Engineer: What is the target, and where does the binder sit on it?

Analyst: It is a bacterial DUF4188 domain-containing protein. The site is a patch rich in tryptophan, bordered by arginines. All the structures and binding outcomes here come from computation, and none from measurement.

Engineer: The target sequence is: MDIKANRTTANYPDDFVVLFIGLRVNKWWRFREWWPVLTSAFSMTKEALALPNTPLLNSNTVWSQSDRRLLFFVQHWRSFDELMAWANDSDLQHKPARKAFFKRTAYNGNVGVWHEAYKVQAGQFEAIYANMPRMSLASVGIQRDLRGSSRGHDRMGDPAAH

The starting design, a helical minibinder of 76 residues, is: VDLFGLSDAAFKRFARKFFDIARRRDGSDDDDDEIDALIDRLLRRKPEGRFTFASMVLRYASDDDDDLADLRDALR

Computed backbone of the complex, before any changes:
């Protein structure tokens, strides 16, 4: 993994979506209920990343330290329409996994699931990386050296500034 | 020595302890043969998965001091 020694920013000129999606194991001893949800979450993410011309730009797995039962992914998607098409595609794993979850486990409260999707208009972000490998939004586009005295509010709102 | 997992014996002790705890907490009707079959399936389907299973259980049980200690002891 190549570490960039200088400060850099991410260059992504289009609209995109940030998705937080995950699960919480509320009753850790209920293995038969949380293990399939956990393994399906990783399997469907791997499937999405492998699609031809995948709309899933990247995925980063996060294990919460402040709530050790919480696992989620931080993902960047090319568009909300493509995210929803993926979510509702009967030939992919997410739709049947969602159906199985609601049929078997949703009513007992032993496993929680959640997601939050944020549509980001081009340029409506700011990013800075210092001594970091290419990760998160920087892994999708062209990582650029931070220009001069650029500040966070100077980067926000200008697609060309990234 | 398995660099990516537990020995079969350590995994079986850990998984047995886990399912014993689960039975006590839920009042489950699972008998020892059903539990043994499940443990064997976990070993066969995911040979590297024993470390993953143990790590997740220890993480998820981390705020339950008594059960966490019993689970850790089963790995020794």
């Amino acid at each position: 993994m190549d570490i960039k020694a200088n400060r850099t920013t991410a260059n992504y000129p289009d609209d995109f979506v940030v998705l937080f999606i995950g699960l919480r194991v509320n009753k850790w001893w209920r293995f038969r209920e949380w293990w399939p949800v956990l393994t399906s979450a990783f399997s469907m993410t791997k499937e999405a990343l492998a699609l031809p011309n995948t709309p899933l730009l990247n995925s980063n797995t996060v294990w919460s330290q402040s709530d050790r039962r919480l696992l989620f992914f931080v993902q960047h998607w090319r568009s909300f329409d493509e995210l929803m098409a993926w979510a509702n595609d009967s030939d992919l794993q997410h739709k049947p996994a969602r159906k199985a979850f609601f049929k078997r486990t949703a009513y007992n409260g032993n496993v929680g699931v959640w997601h939050e999707a944020y549509k980001v208009q081009a340029g409506q972000f700011e990013a800075i990386y210092a001594n970091m490998p290419r990760m998160s939004l920087a892994s999708v586009g062209i990582q650029r050296d931070l220009r001069g005295s650029s500040r966070g509010h100077d980067r926000m709102g200008d697609p060309a500034a990234h | 020595v398995d660099l990516f997992g537990l020995s079969d014996a350590a995994f079986k002790r850990f998984a047995r302890k886990f399912f014993d705890i689960a039975r006590r907490r839920d009042g489950s009707d699972d008998d020892d043969d059903e539990i043994d079959a499940l443990i064997d399936r976990l070993l066969r389907r995911k040979p590297e998965g024993r470390f993953t299973f143990a790590s997740m259980v220890l993480r998820y049980a981390s705020d339950d001091d008594d059960d966490l200690a019993d689970l850790r002891d089963a790995l020794r």

Each round mutates the working design, meaning the best binder so far. What happens in round 1, with D to S at position 26, R to E at 59 and D to A at 63?

Analyst: Computed binding goes down sharply. Binder D26 and D63 originally form salt bridges with target R30 and R69, while binder R59 hydrogen-bonds to the target backbone at S64 and R68. The variant cannot be placed reliably. Losing those polar links may hurt, but no single mutation can be blamed.

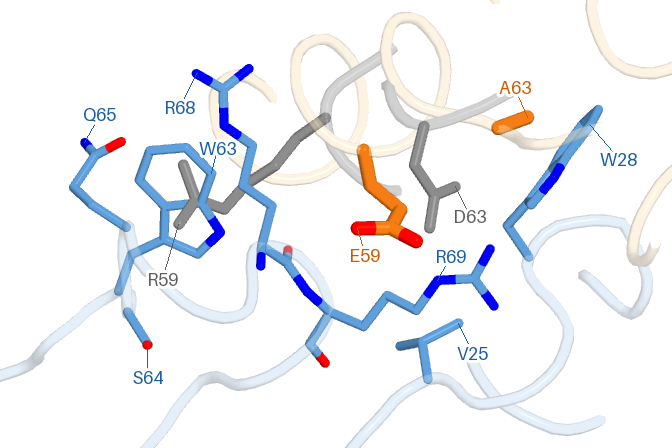
R to E at 59 and D to A at 63, with old side chains gray, new ones orange, and target residues, including W63, R68 and R69, blue. In every panel, a dashed line is a polar contact in that particular model; some don't hold up in repeat predictions, and the text doesn't count them.

Engineer: Round 2 has R to L at position 25 and R to P at 59. How does it fare?

Analyst: It comes out far behind in the prediction. Binder R25 rests against target W29, and binder R59 against target W63 and R68; the variant has no dependable binding geometry. Proline may disrupt the third helix, though its effect isn't isolated.

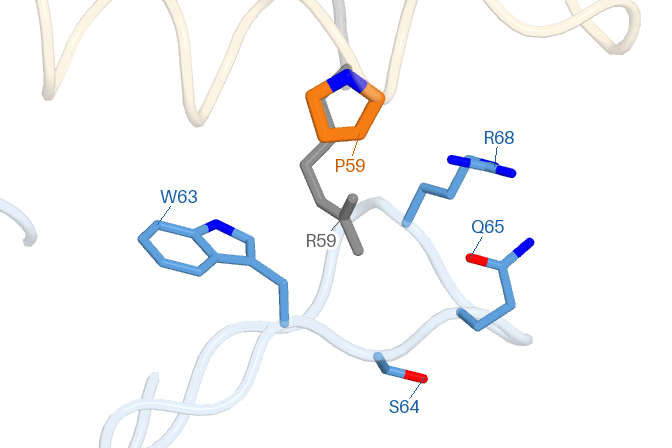
R to P at 59, with target W63, S64 and R68.

Engineer: And round 3, with D to W at position 30, L to M at 42 and T to W at 52?

Analyst: The predicted effect is strongly negative. Binder D30 forms a salt bridge with target R32, while binder L42 and T52 only graze target F31 and W35. The lost charge or added bulk could be responsible, but the variant's placement is too uncertain to tell.

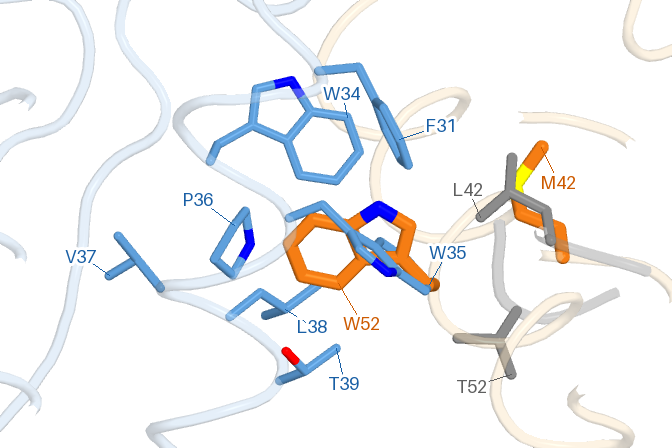
T to W at 52 and L to M at 42, overlaid on the earlier pose near target F31 and W35.

Engineer: Round 4 is A to G at position 61.

Analyst: That is computed to be highly unfavorable. Binder A61 sits in a loop against target W28, and with glycine no clear docking emerges. Removing the methyl group plausibly costs packing and loosens the loop. The starting design remains the working design.

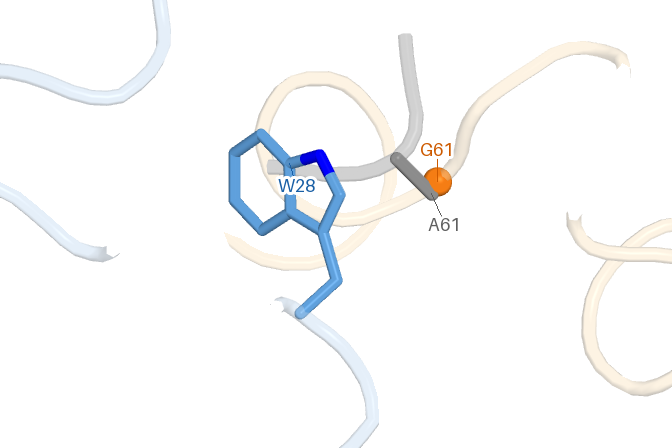
A to G at 61, beside target W28.

Engineer: What about round 5, M to A at position 56?

Analyst: Computed binding goes up, and the mutation is kept. From the third helix, methionine touches target W34, L38 and W63. Alanine still meets both tryptophans, and binder L42 now reaches target W35. The helix may settle more comfortably without methionine's long side chain.

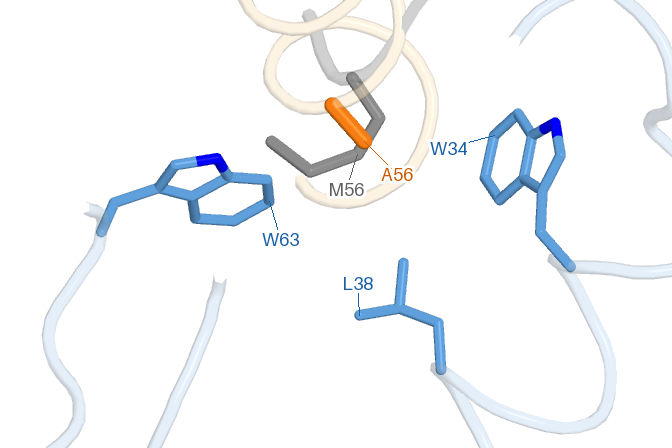
M to A at 56, among target W34, L38 and W63.

Engineer: Round 6 combines R to S at position 45, A to L at 56 and Y to M at 60.

Analyst: Predicted binding is about unchanged, so none is carried forward. Serine gives up the arginine's contact with target W35, leucine keeps target W63 but loses W34, and methionine preserves the tyrosine's contacts except target W63. New packing, including binder V57 and D64 against target W28, may compensate.

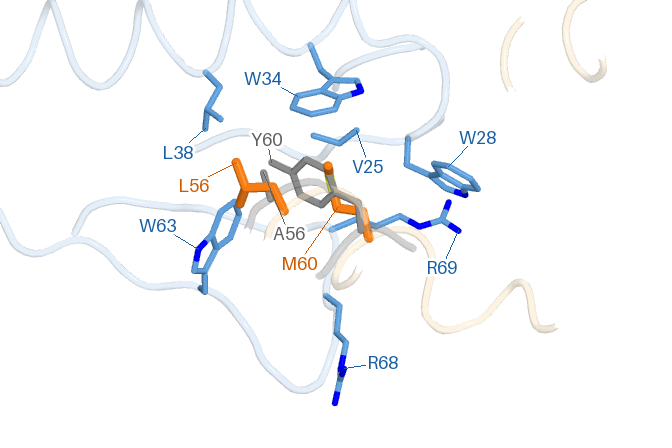
Y to M at 60 and A to L at 56, with target V25, W28, W34 and W63.

Engineer: What does I to V at position 21 do in round 7?

Analyst: It is predicted to weaken binding greatly. Either residue touches target W28 from the first helix, but with valine, hydrogen bonds from binder D26 to target W29 and from binder Y60's backbone to target R69 disappear. The shorter side chain may shift how the binder sits.

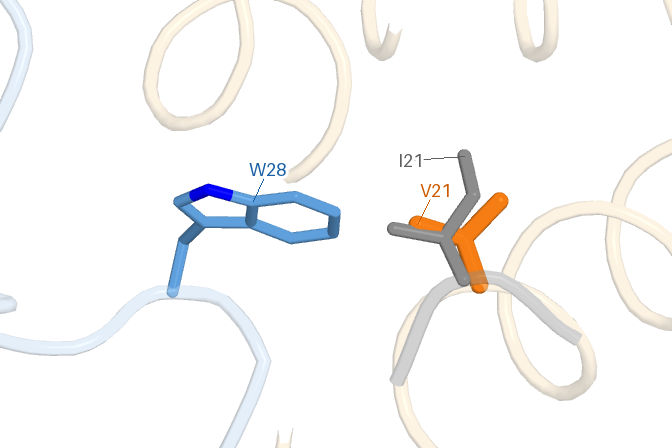
I to V at 21, against target W28.

Engineer: Round 8 has F to W at position 19, I to V at 21 and R to M at 45.

Analyst: The predicted effect is negative, and the set is dropped. The positions keep their respective target partners, F31, W28 and W35, so the contacts don't explain it. Valine is a suspect, given its result alone.

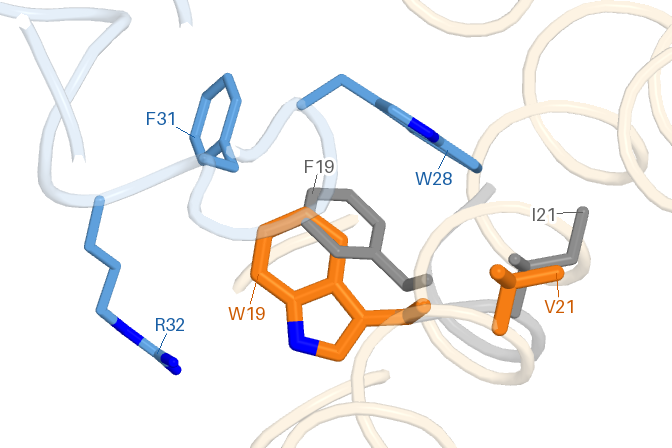
F to W at 19 and I to V at 21, with target W28, F31 and R32.

Engineer: And Y to F at position 60, in round 9?

Analyst: It comes out ahead in the prediction and joins the working design. Both rings lie against target V25, W28, W34, W63 and R69, with the same backbone hydrogen bond to R69. The contacts show no cause, though this largely nonpolar pocket may disfavor burying a hydroxyl.

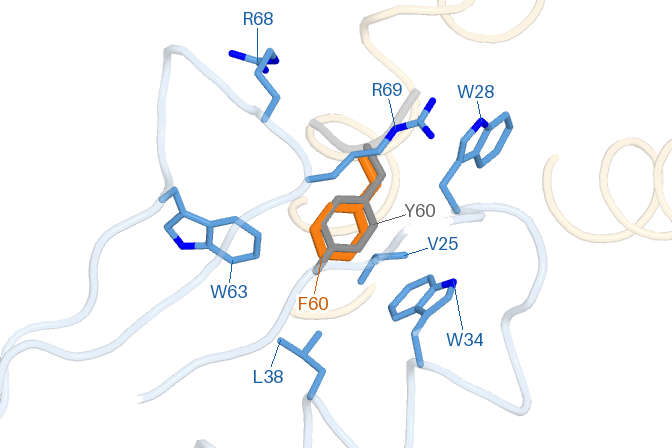
Y to F at 60, among target V25, W28, W34, W63 and R69.

Engineer: Round 10 brings D to A at position 26, T to L at 52 and R to S at 59.

Analyst: Together they are predicted to strengthen binding, and all are kept. Threonine touches only target W35, whereas leucine extends from the third helix to target L38, F42 and W63 too. Serine stays against target W63, as arginine does, and adds hydrogen bonds to it and to the backbone of target R68. Alanine gives up the salt bridge to target R30 and the hydrogen bond to W29. Wider hydrophobic coverage may outweigh that loss, but the credit belongs to the set.

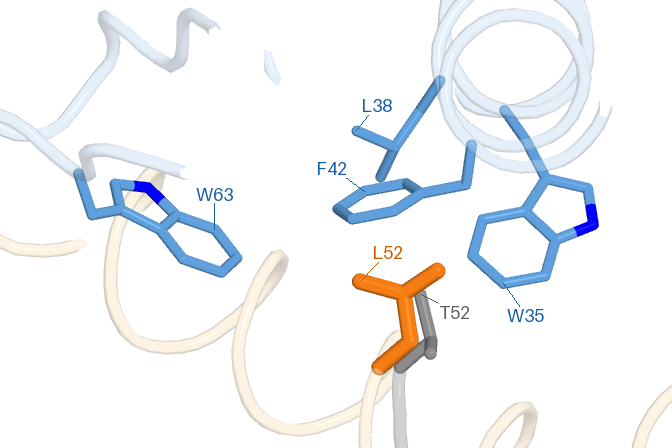
T to L at 52, with target W35, L38, F42 and W63.

Engineer: How about round 11, L to V at position 42 and G to K at 49?

Analyst: Computed binding stays roughly level, and the working design stands. Leucine meets target F31 and W35, while valine only brushes F31. Lysine, like glycine, skims target W35, and also grazes T39. New contact between binder L38 and target F31 may offset the lost packing.

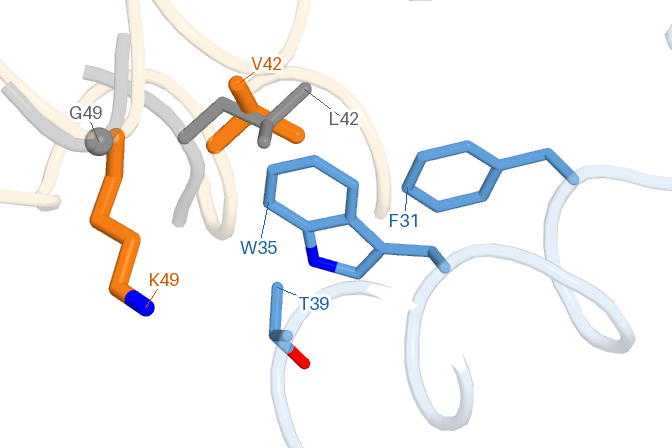
L to V at 42 and G to K at 49, near target F31, W35 and T39.

Engineer: Round 12 pairs R to A at position 25 with G to K at 49.

Analyst: The pair is computed to be favorable, and both carry forward. Alanine retains arginine's contacts with target W28 and W29, while lysine stays peripheral. Binder A26 now meets target W29, and the backbones of binder S59 and A61 gain hydrogen bonds to target R68, although some contacts with target W34, W35 and W63 go. Trimming the arginine may let the binder reseat, but neither mutation appears alone.

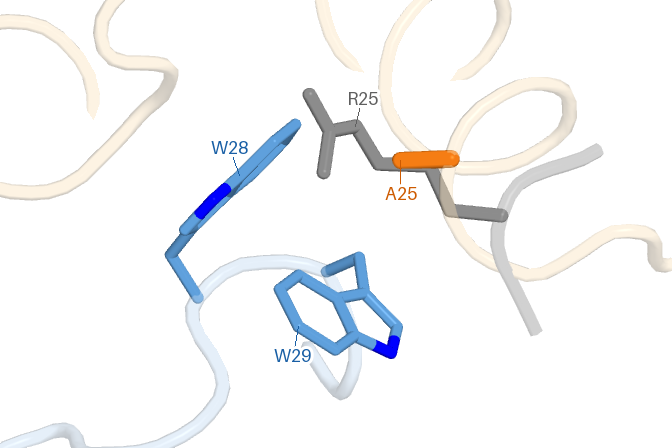
R to A at 25, beside target W28 and W29.

Engineer: What follows from F to L at position 53 in round 13?

Analyst: Computed binding goes down. Leucine still reaches target F31 and W35 from the third helix, while binder L68 loses touch with target R68. A flat ring probably fits those aromatic neighbors better than a branched chain.

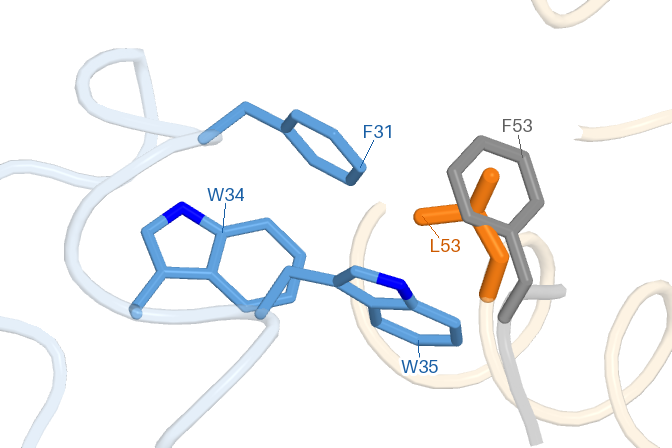
F to L at 53, with target F31, W34 and W35.

Engineer: Round 14 is F to T at position 18.

Analyst: That falls far behind in the prediction. Phenylalanine in the first helix spans target W28 and F31, whereas threonine hardly reaches W28. Backbone hydrogen bonds to target R68 also vanish. A small polar residue seems unable to fill this aromatic gap.

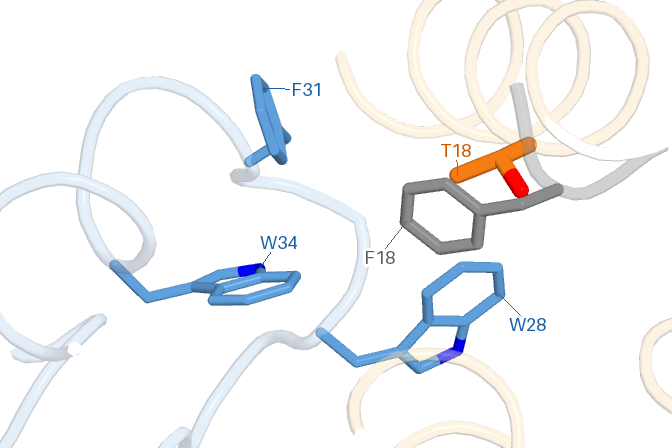
F to T at 18, with target W28, F31 and W34.

Engineer: And round 15, L to F at position 38?

Analyst: The predicted effect is large and negative. Binder L38, in the second helix, lightly touches target F31 and R32, and phenylalanine makes no lasting target contact. Binder A25, A26 and L42 lose their respective contacts with target W28, W29 and F31, suggesting that the ring disturbs the binder's own helix packing.

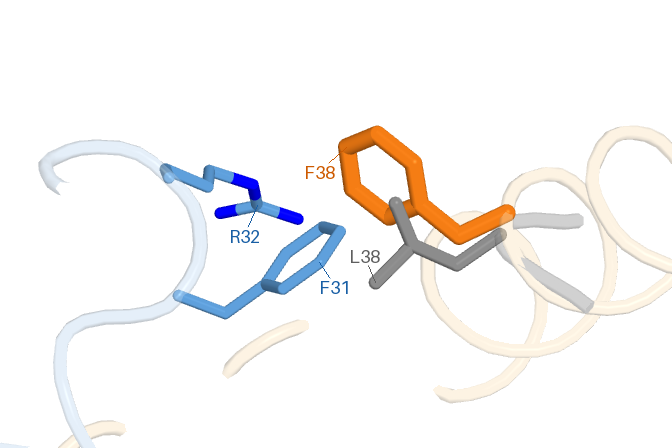
L to F at binder position 38, near target F31 and R32.

Engineer: Round 16 has F to Y at position 18 and D to E at 64.

Analyst: They are predicted to weaken binding. Tyrosine keeps the ring's packing and adds hydrogen bonds to target W34 and the backbone of W28, yet binder A25 and A26 lose contact with target W28 and W29, respectively. Neither acid at loop position 64 engages the target steadily. New hydrogen bonds may not repay the cost of taking a hydroxyl out of water.

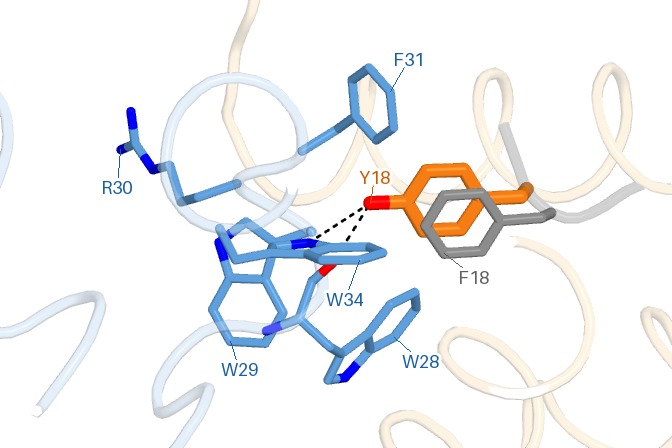
F to Y at 18, with target W28, F31 and W34.

Engineer: What of round 17, with F to Y at position 18, L to E at 38 and D to P at 67?

Analyst: The combination is computed to be unfavorable. Tyrosine makes the same hydrogen bonds, with the same losses nearby. Glutamate meets target F31 more fully than leucine, and position 67 has no persistent target contact either way. Tyrosine is shared with the previous round, which suggests a role without isolating it.

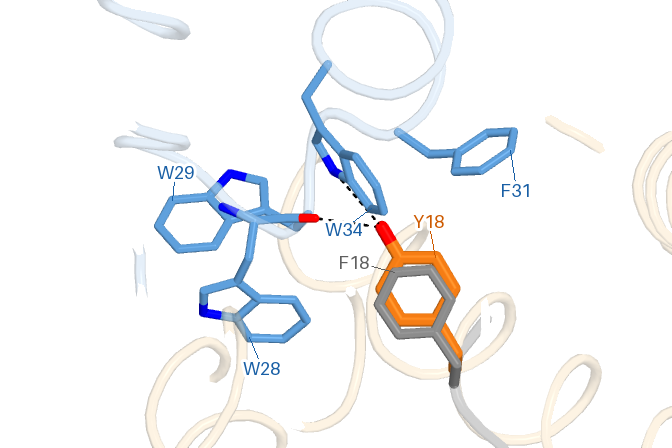
F to Y at 18, near target W28, W29, F31 and W34.

Engineer: Which design is best overall?

Analyst: The working design from round 12, which is far ahead of the start in predicted binding and has a confidently modelled interface. It carries alanine at 25, 26 and 56, plus K49, L52, S59 and F60.

Its sequence is: VDLFGLSDAAFKRFARKFFDIARRAAGSDDDDDEIDALIDRLLRRKPEKRFLFASAVLSFASDDDDDLADLRDALR

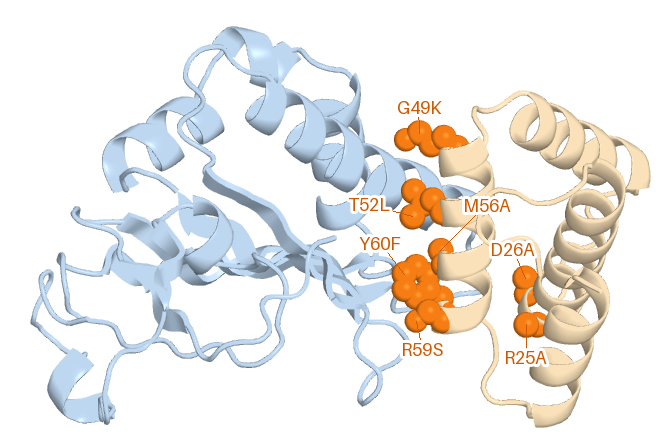
The final complex, with the target pale blue, the binder pale orange and side chains that differ from the start as orange spheres.

Engineer: So what does this target want from a binder?

Analyst: The predictions favor a closely fitted hydrophobic face. That means phenylalanine at binder position 18 against target W28 and F31, at 53 against target F31 and W35, and at 60 in the pocket around target V25, W34 and W63. They also favor binder I21 and A61 beside target W28, and alanine over methionine at 56.

With support only from combined mutations, they favor leucine at 52, serine at 59 and alanines at 25 and 26. At the rim, the best design pairs binder D30 with target R32 and binder D63 with target R68 and R69, alongside backbone hydrogen bonds to those last arginines.

The predictions argue against shrinking binder residues 18, 21, 53 or 61, and against phenylalanine at 38. Less certainly, they disfavor tyrosine at 18 and proline or glutamate at 59. On this aromatic patch, nonpolar fit appears to matter more than an extra side-chain hydrogen bond.